# A minibinder against an anti-sigma factor antagonist

The target is an anti-sigma factor antagonist from Streptosporangiales, possibly a single domain of the full protein. Its binding site combines a helical surface, which presents small and hydrophobic side chains beside polar and basic ones, with a nearby loop.

Target sequence: MNGVHLSGVLPGRTAGAGQAEEDNMTVTPSAPPSDRIVVKLSGGLDSAAAPALREQLIDVLHRGTGVLVLDLSRVLSCDTAGLAVLIGTQRRARLLGTTISLLAPSPVVAKVLRSTGLDRSFSFCAA

The starting binder has 69 residues and meets this site mainly with its β-strands.

Starting sequence: PSSEYKTKITIIAESPKGAKLYMYESDEKEENIEKIVESKGAKKVNGLYELELEDGTIITIVIRTEKVN

All structures here are computed, and so is every verdict on whether binding rises, falls or holds. Each variant is built on the incumbent, the best design so far, and compared with it. Residues numbered 80 and above belong to the target; the rest are the binder's unless stated otherwise.

## Asparagine 46 to glutamate

Asn46, in a binder loop, only grazes the target's Arg94 and Ser121. With glutamate here, predicted binding moves upward, and the variant becomes the incumbent. Glu46 packs against Gln90 and Arg94, hydrogen-bonding to the first and forming a salt bridge with the second. The longer side chain probably spans a gap that asparagine leaves open.

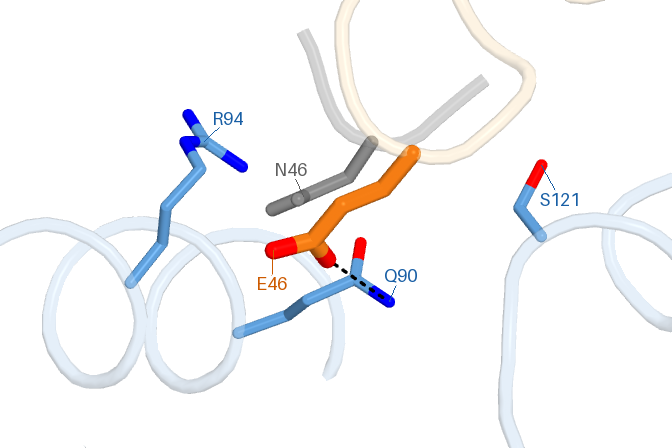
Asparagine 46 to glutamate, with the old side chain gray, the new one orange, and the target's Gln90, Arg94 and Ser121 blue. Throughout, dashed lines are the polar contacts of just the one model drawn; only those that persist from model to model count as bonds in the text.

## Glycine 47 to asparagine and leucine 48 to lysine

Loop residue Gly47 brushes the target's Ser121, and Leu48, on strand 4, packs against it. The double mutation boosts predicted affinity and is carried forward. Asn47 hydrogen-bonds to the Arg120 backbone. Lys48 keeps the Ser121 contact and takes over from Glu46 in bonding to Gln90, despite lying near the positive Arg94. Either new bond may help, but their contributions cannot be separated.

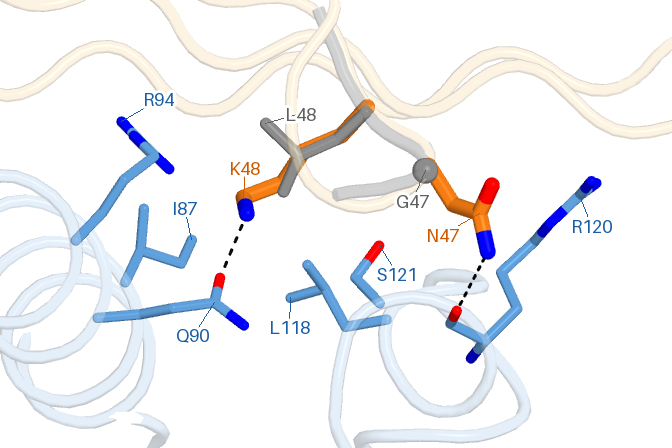
Glycine 47 to asparagine and leucine 48 to lysine, with the target's Gln90, Arg94, Arg120 and Ser121.

## Glutamate 46 to leucine

Glu46 now packs against Gln90 and Arg94, pairs with the latter's charge, and bonds through its backbone to Ser121. The leucine variant roughly keeps its predicted affinity, so the incumbent stands. Leu46 loses Arg94 but retains Gln90 and the backbone bond, while Asn47 adds a backbone bond to Ser121. Packing may therefore matter more here than charge.

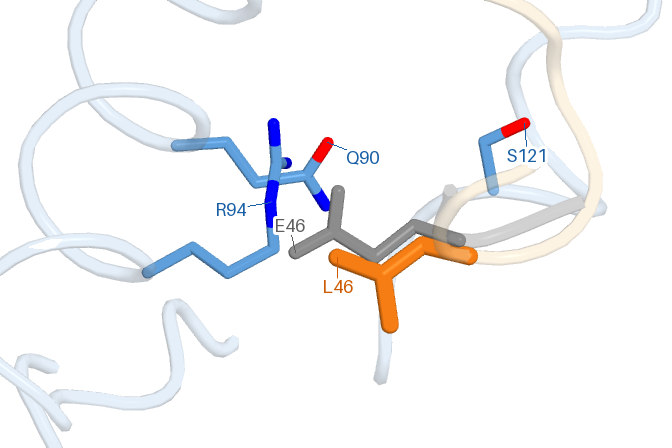
Glutamate 46 to leucine beside the target's Gln90, Arg94 and Ser121.

## Lysine 20 to serine and glutamate 50 to glutamine

Lys20, on strand 2, skims the target's Thr80. Glu50, on strand 4, packs against Arg91 and forms salt bridges with both Arg91 and Arg94. Incorporating the two mutations is expected to reduce affinity sharply. Ser20 stays peripheral, while Gln50 makes only faint contact with Ile87 and Arg91. Losing the charge that engages both arginines is the likelier cause, though it is not tested alone.

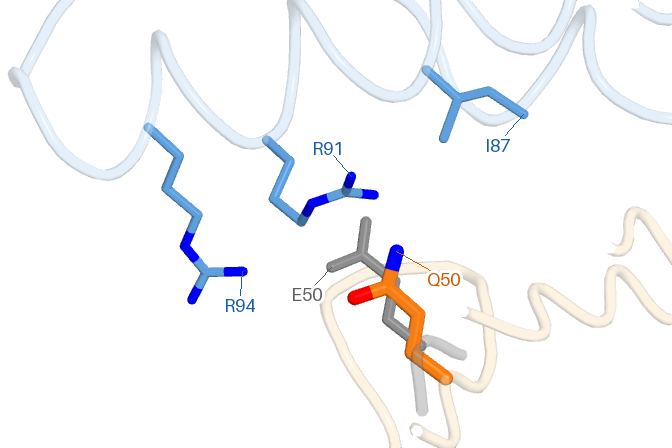
Glutamate 50 to glutamine near the target's Ile87, Arg91 and Arg94.

## Threonine 10 to lysine and glutamate 46 to arginine

Thr10, on strand 1, packs against the target's Thr116 and hydrogen-bonds to its backbone; Glu46 pairs with Arg94. The combination seems to hurt modelled binding severely, and no reliable complex emerges. Lysine could be too long for the Thr116 contact, and arginine could be repelled by Arg94, but neither explanation can be checked.

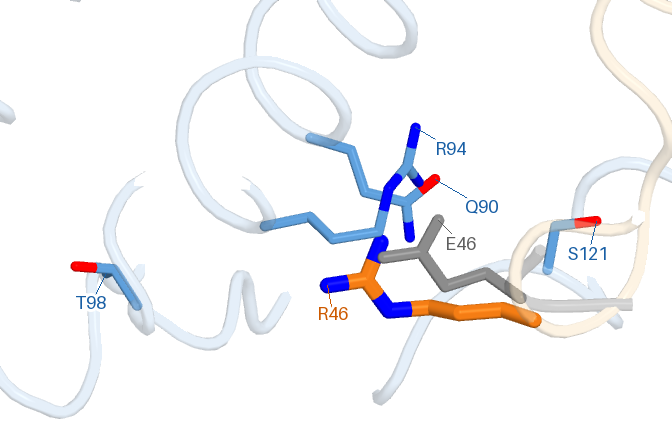
Glutamate 46 to arginine, overlaid on the earlier design's pose, with the target's Gln90, Arg94, Thr98 and Ser121.

## Lysine 48 to tyrosine

Lys48 bonds to Gln90 and packs against Ser121, close to Arg94. With tyrosine, predicted binding heads steeply downward. Tyr48 preserves the bond and the packing, but the binder shifts, and Glu46 loses its Gln90 contact and Arg94 salt bridge. The rigid ring apparently fits poorly where a flexible chain is accommodated.

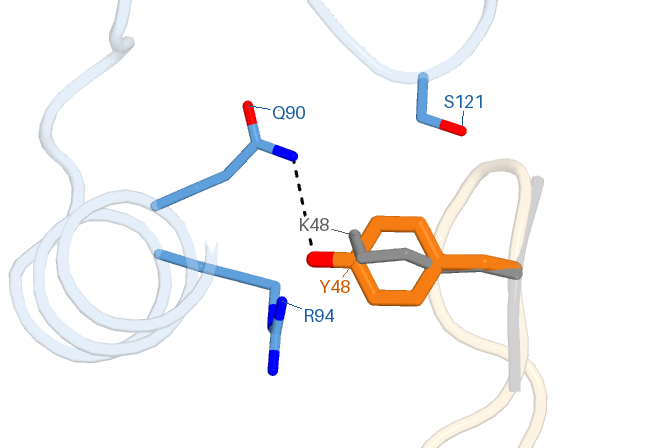
Lysine 48 to tyrosine, with the old binder overlaid on the new pose, beside the target's Gln90, Arg94 and Ser121.

## Glutamate 30 to asparagine and asparagine 47 to phenylalanine

Glu30, in the binder's helix, has no persistent target contact, whereas Asn47 bonds to the Arg120 backbone. These mutations badly compromise predicted affinity, leaving no trustworthy pose. Phenylalanine cannot supply that side-chain hydrogen bond and may strain a loop position that began as glycine, although an effect of Asn30 is not excluded.

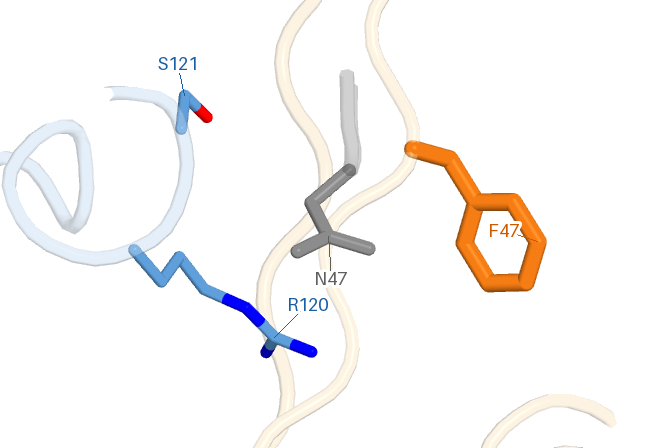
Asparagine 47 to phenylalanine, overlaid on the earlier design's pose, with the target's Arg120 and Ser121.

## Methionine 23 to serine and lysine 48 to serine

Met23, on strand 2, lightly touches the target's Ser115 and Thr116, while Lys48 reaches Gln90 and Ser121. The variant loses much of its predicted affinity. Ser23 has no lasting contact, and Ser48 merely brushes Ser121. Both side chains are probably too short, and either may account for the loss.

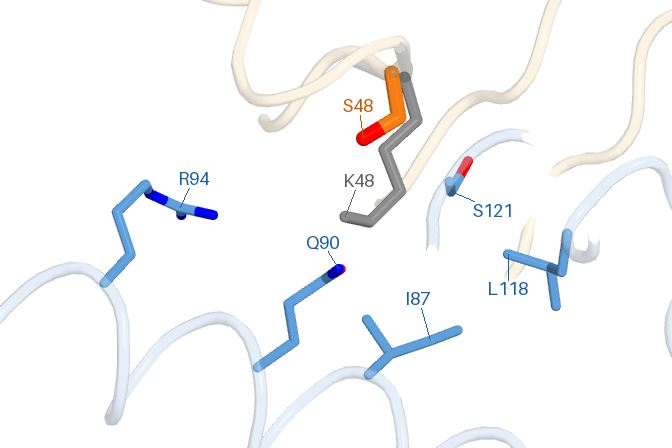
Lysine 48 to serine among the target's Ile87, Gln90, Arg94, Leu118 and Ser121.

## Alanine 19 to aspartate and arginine 64 to alanine

Ala19, on strand 2, rests against the target's Thr80. Arg64, on strand 5, bonds to the backbones of Ser115 and Thr116 and packs against Gly117 and Arg120. Incorporating both mutations is expected to reduce affinity greatly, and the complex cannot be placed with confidence. Alanine cannot reproduce arginine's bonds, and aspartate brings charge into a packing contact; either could be responsible.

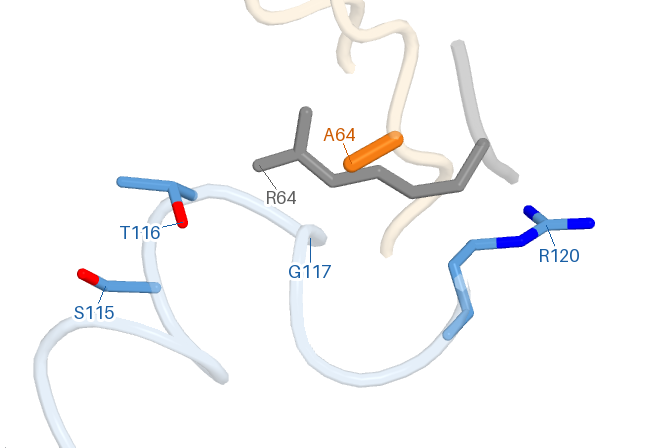
Arginine 64 to alanine, overlaid on the earlier design's pose, with the target's Ser115, Thr116, Gly117 and Arg120.

## Alanine 19 to valine and lysine 48 to tyrosine

Ala19 packs against Thr80, and Lys48 contacts Gln90 and Ser121. This pairing appears to hurt computed binding heavily. Val19 extends its packing to the target's Ala81 and Ala84, but Tyr48 holds only Ser121, and Glu46 again loses its salt bridge and Gln90 contact. Tyrosine alone already produces a large drop, so valine's own effect remains uncertain.

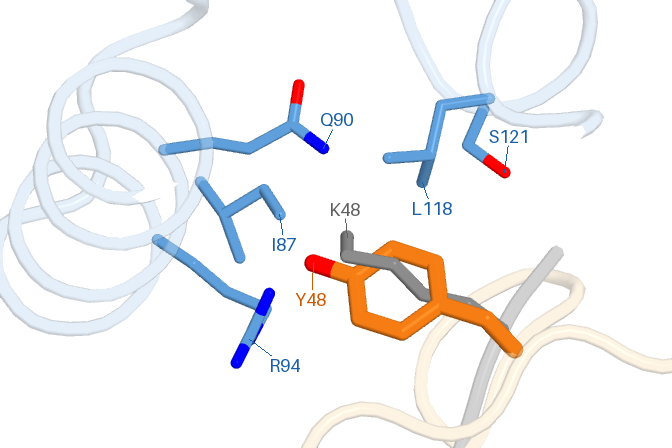
Lysine 48 to tyrosine among the target's Ile87, Gln90, Arg94, Leu118 and Ser121.

## Glutamate 46 to glutamine and valine 62 to phenylalanine

Glu46 pairs with Arg94, and Val62, on strand 5, sits against the target's Gly117 and Leu118. Predicted binding turns strongly downward. Gln46 still packs against Gln90 and Arg94, with a hydrogen bond replacing the salt bridge. Phe62 leaves Gly117 and contacts Ile87, Leu118 and Ser121. Since uncharged leucine is tolerated at 46, the bulky ring is the stronger suspect.

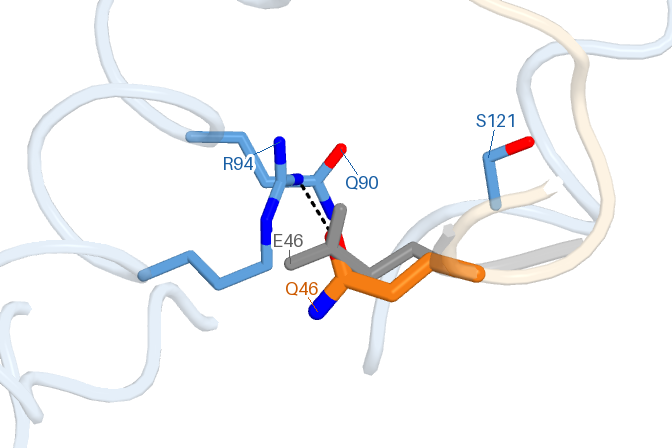
Glutamate 46 to glutamine beside the target's Gln90, Arg94 and Ser121.

## Glutamate 14 to alanine and glutamate 66 to arginine

Glu14, on strand 1, forms a salt bridge with the target's Arg54 and packs against Ala84. Glu66, on strand 5, grazes Arg114. The mutations boost predicted affinity, and this variant becomes the incumbent.

Ala14 only skims Ala84, and Arg66 has no stable partner, so their own contacts do not explain the gain. A subtle reseating may: Lys8 now bonds to the Ser115 backbone, Met23 packs against Thr116, and Ile12 moves from Leu83 to Ile87, although Arg64 gives up its bonds to Ser115 and Thr116.

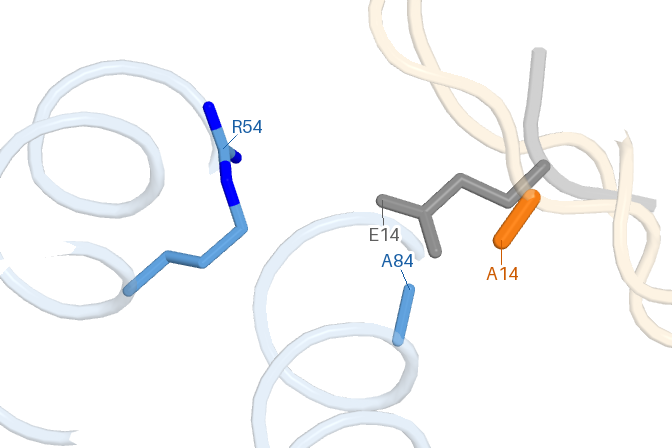
Glutamate 14 to alanine with the target's Arg54 and Ala84.

## Threonine 10 to serine and leucine 21 to threonine

Thr10 packs against and bonds to Thr116, while Leu21, on strand 2, packs against Thr80. The variant loses predicted affinity. Ser10 preserves both interactions, and Thr21 trades packing for a hydrogen bond to Thr80. Both mutations remove nonpolar surface, for which the new bond apparently does not compensate.

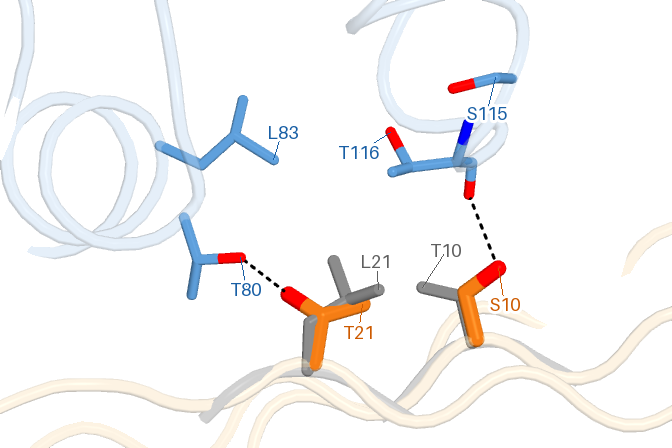
Threonine 10 to serine and leucine 21 to threonine, with the target's Thr80, Leu83, Ser115 and Thr116.

## Glutamate 46 to glutamine and arginine 66 to glutamate

Glu46 contacts Gln90, Arg94 and Ser121, whereas Arg66 has no regular partner. Incorporating these mutations is not expected to alter affinity appreciably, and the incumbent stays. Gln46 keeps the Gln90 packing and Ser121 backbone bond and hydrogen-bonds to Arg94; Glu66 brushes Arg114 and Arg120. Unless the effects cancel, neither charge is essential, which further implicates Phe62 in the earlier loss.

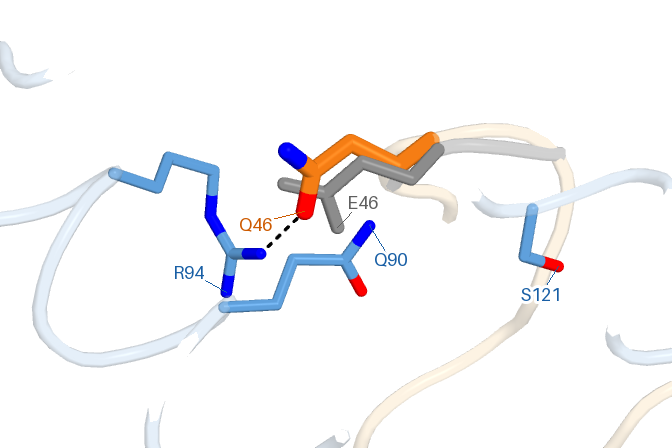
Glutamate 46 to glutamine near the target's Gln90, Arg94 and Ser121.

## Glutamate 46 to glycine

Glu46 packs against Gln90, pairs with Arg94 and bonds through its backbone to Ser121. Glycine seems to hurt predicted binding profoundly. Gly46 makes no sustained contact, Asn47 loses its backbone bond to Ser121, and Lys48 and Met23 lose packing against Leu118 and Thr116, respectively. A side chain here probably both fills the space beside Gln90 and steadies the loop.

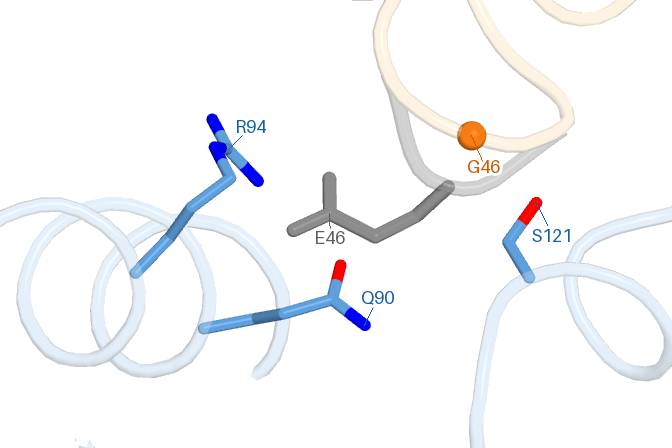
Glutamate 46 to glycine with the target's Gln90, Arg94 and Ser121.

## Threonine 60 to serine and valine 62 to tyrosine

On strand 5, Thr60 packs against the target's Ile87, and Val62 against Gly117 and Leu118. Predicted binding moves downward. Ser60 scarcely reaches Ile87. Tyr62, like phenylalanine, abandons Gly117 and contacts Ile87, Leu118 and Ser121, while Lys48 loses its Gln90 bond. Crowding by the ring is plausible, though the missing methyl group at 60 may contribute.

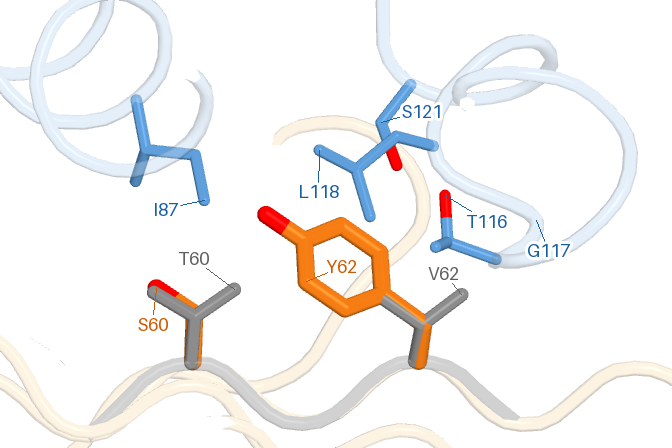
Threonine 60 to serine and valine 62 to tyrosine, with the target's Ile87, Thr116, Gly117, Leu118 and Ser121.

## What this target wants from a binder

The best design overall carries Ala14, Glu46, Asn47, Lys48 and Arg66. It is predicted to bind far better than the starting design, through a confidently modelled interface.

Final sequence: PSSEYKTKITIIAASPKGAKLYMYESDEKEENIEKIVESKGAKKVENKYELELEDGTIITIVIRTRKVN

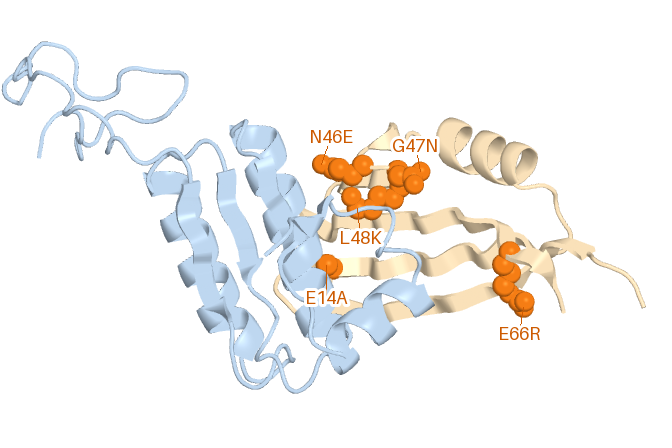
The final complex, with the target pale blue, the binder pale orange and the side chains that differ from the start as orange spheres.

The predictions favor a binder loop and adjoining strand fitted between the target's Gln90 and Ser121. Position 46 needs a side chain that packs against Gln90: glutamate, leucine and glutamine can all serve, while glycine does not. Asparagine at 47 and flexible lysine at 48 are favored as a pair, and tyrosine at 48 is best avoided.

The remaining preferences rest on paired mutations or modelled contacts and are less certain. Acidic Glu50 and Glu52 complement the target's Arg91, with Glu50 also engaging Arg94. Ile12 and Thr60 cover Ile87, Ala19 and Leu21 cover Thr80, and compact Val62 fits against Gly117 and Leu118. Lys8, Thr10 and Arg64 hydrogen-bond to the target backbone from Ser115 to Gly117, while the salt bridge to the target's Arg54 appears dispensable. The predictions discourage aromatic rings at 47 and 62, positive charge at 10 or 46, and shortening the side chains that reach the target's backbone or pack against its central surface.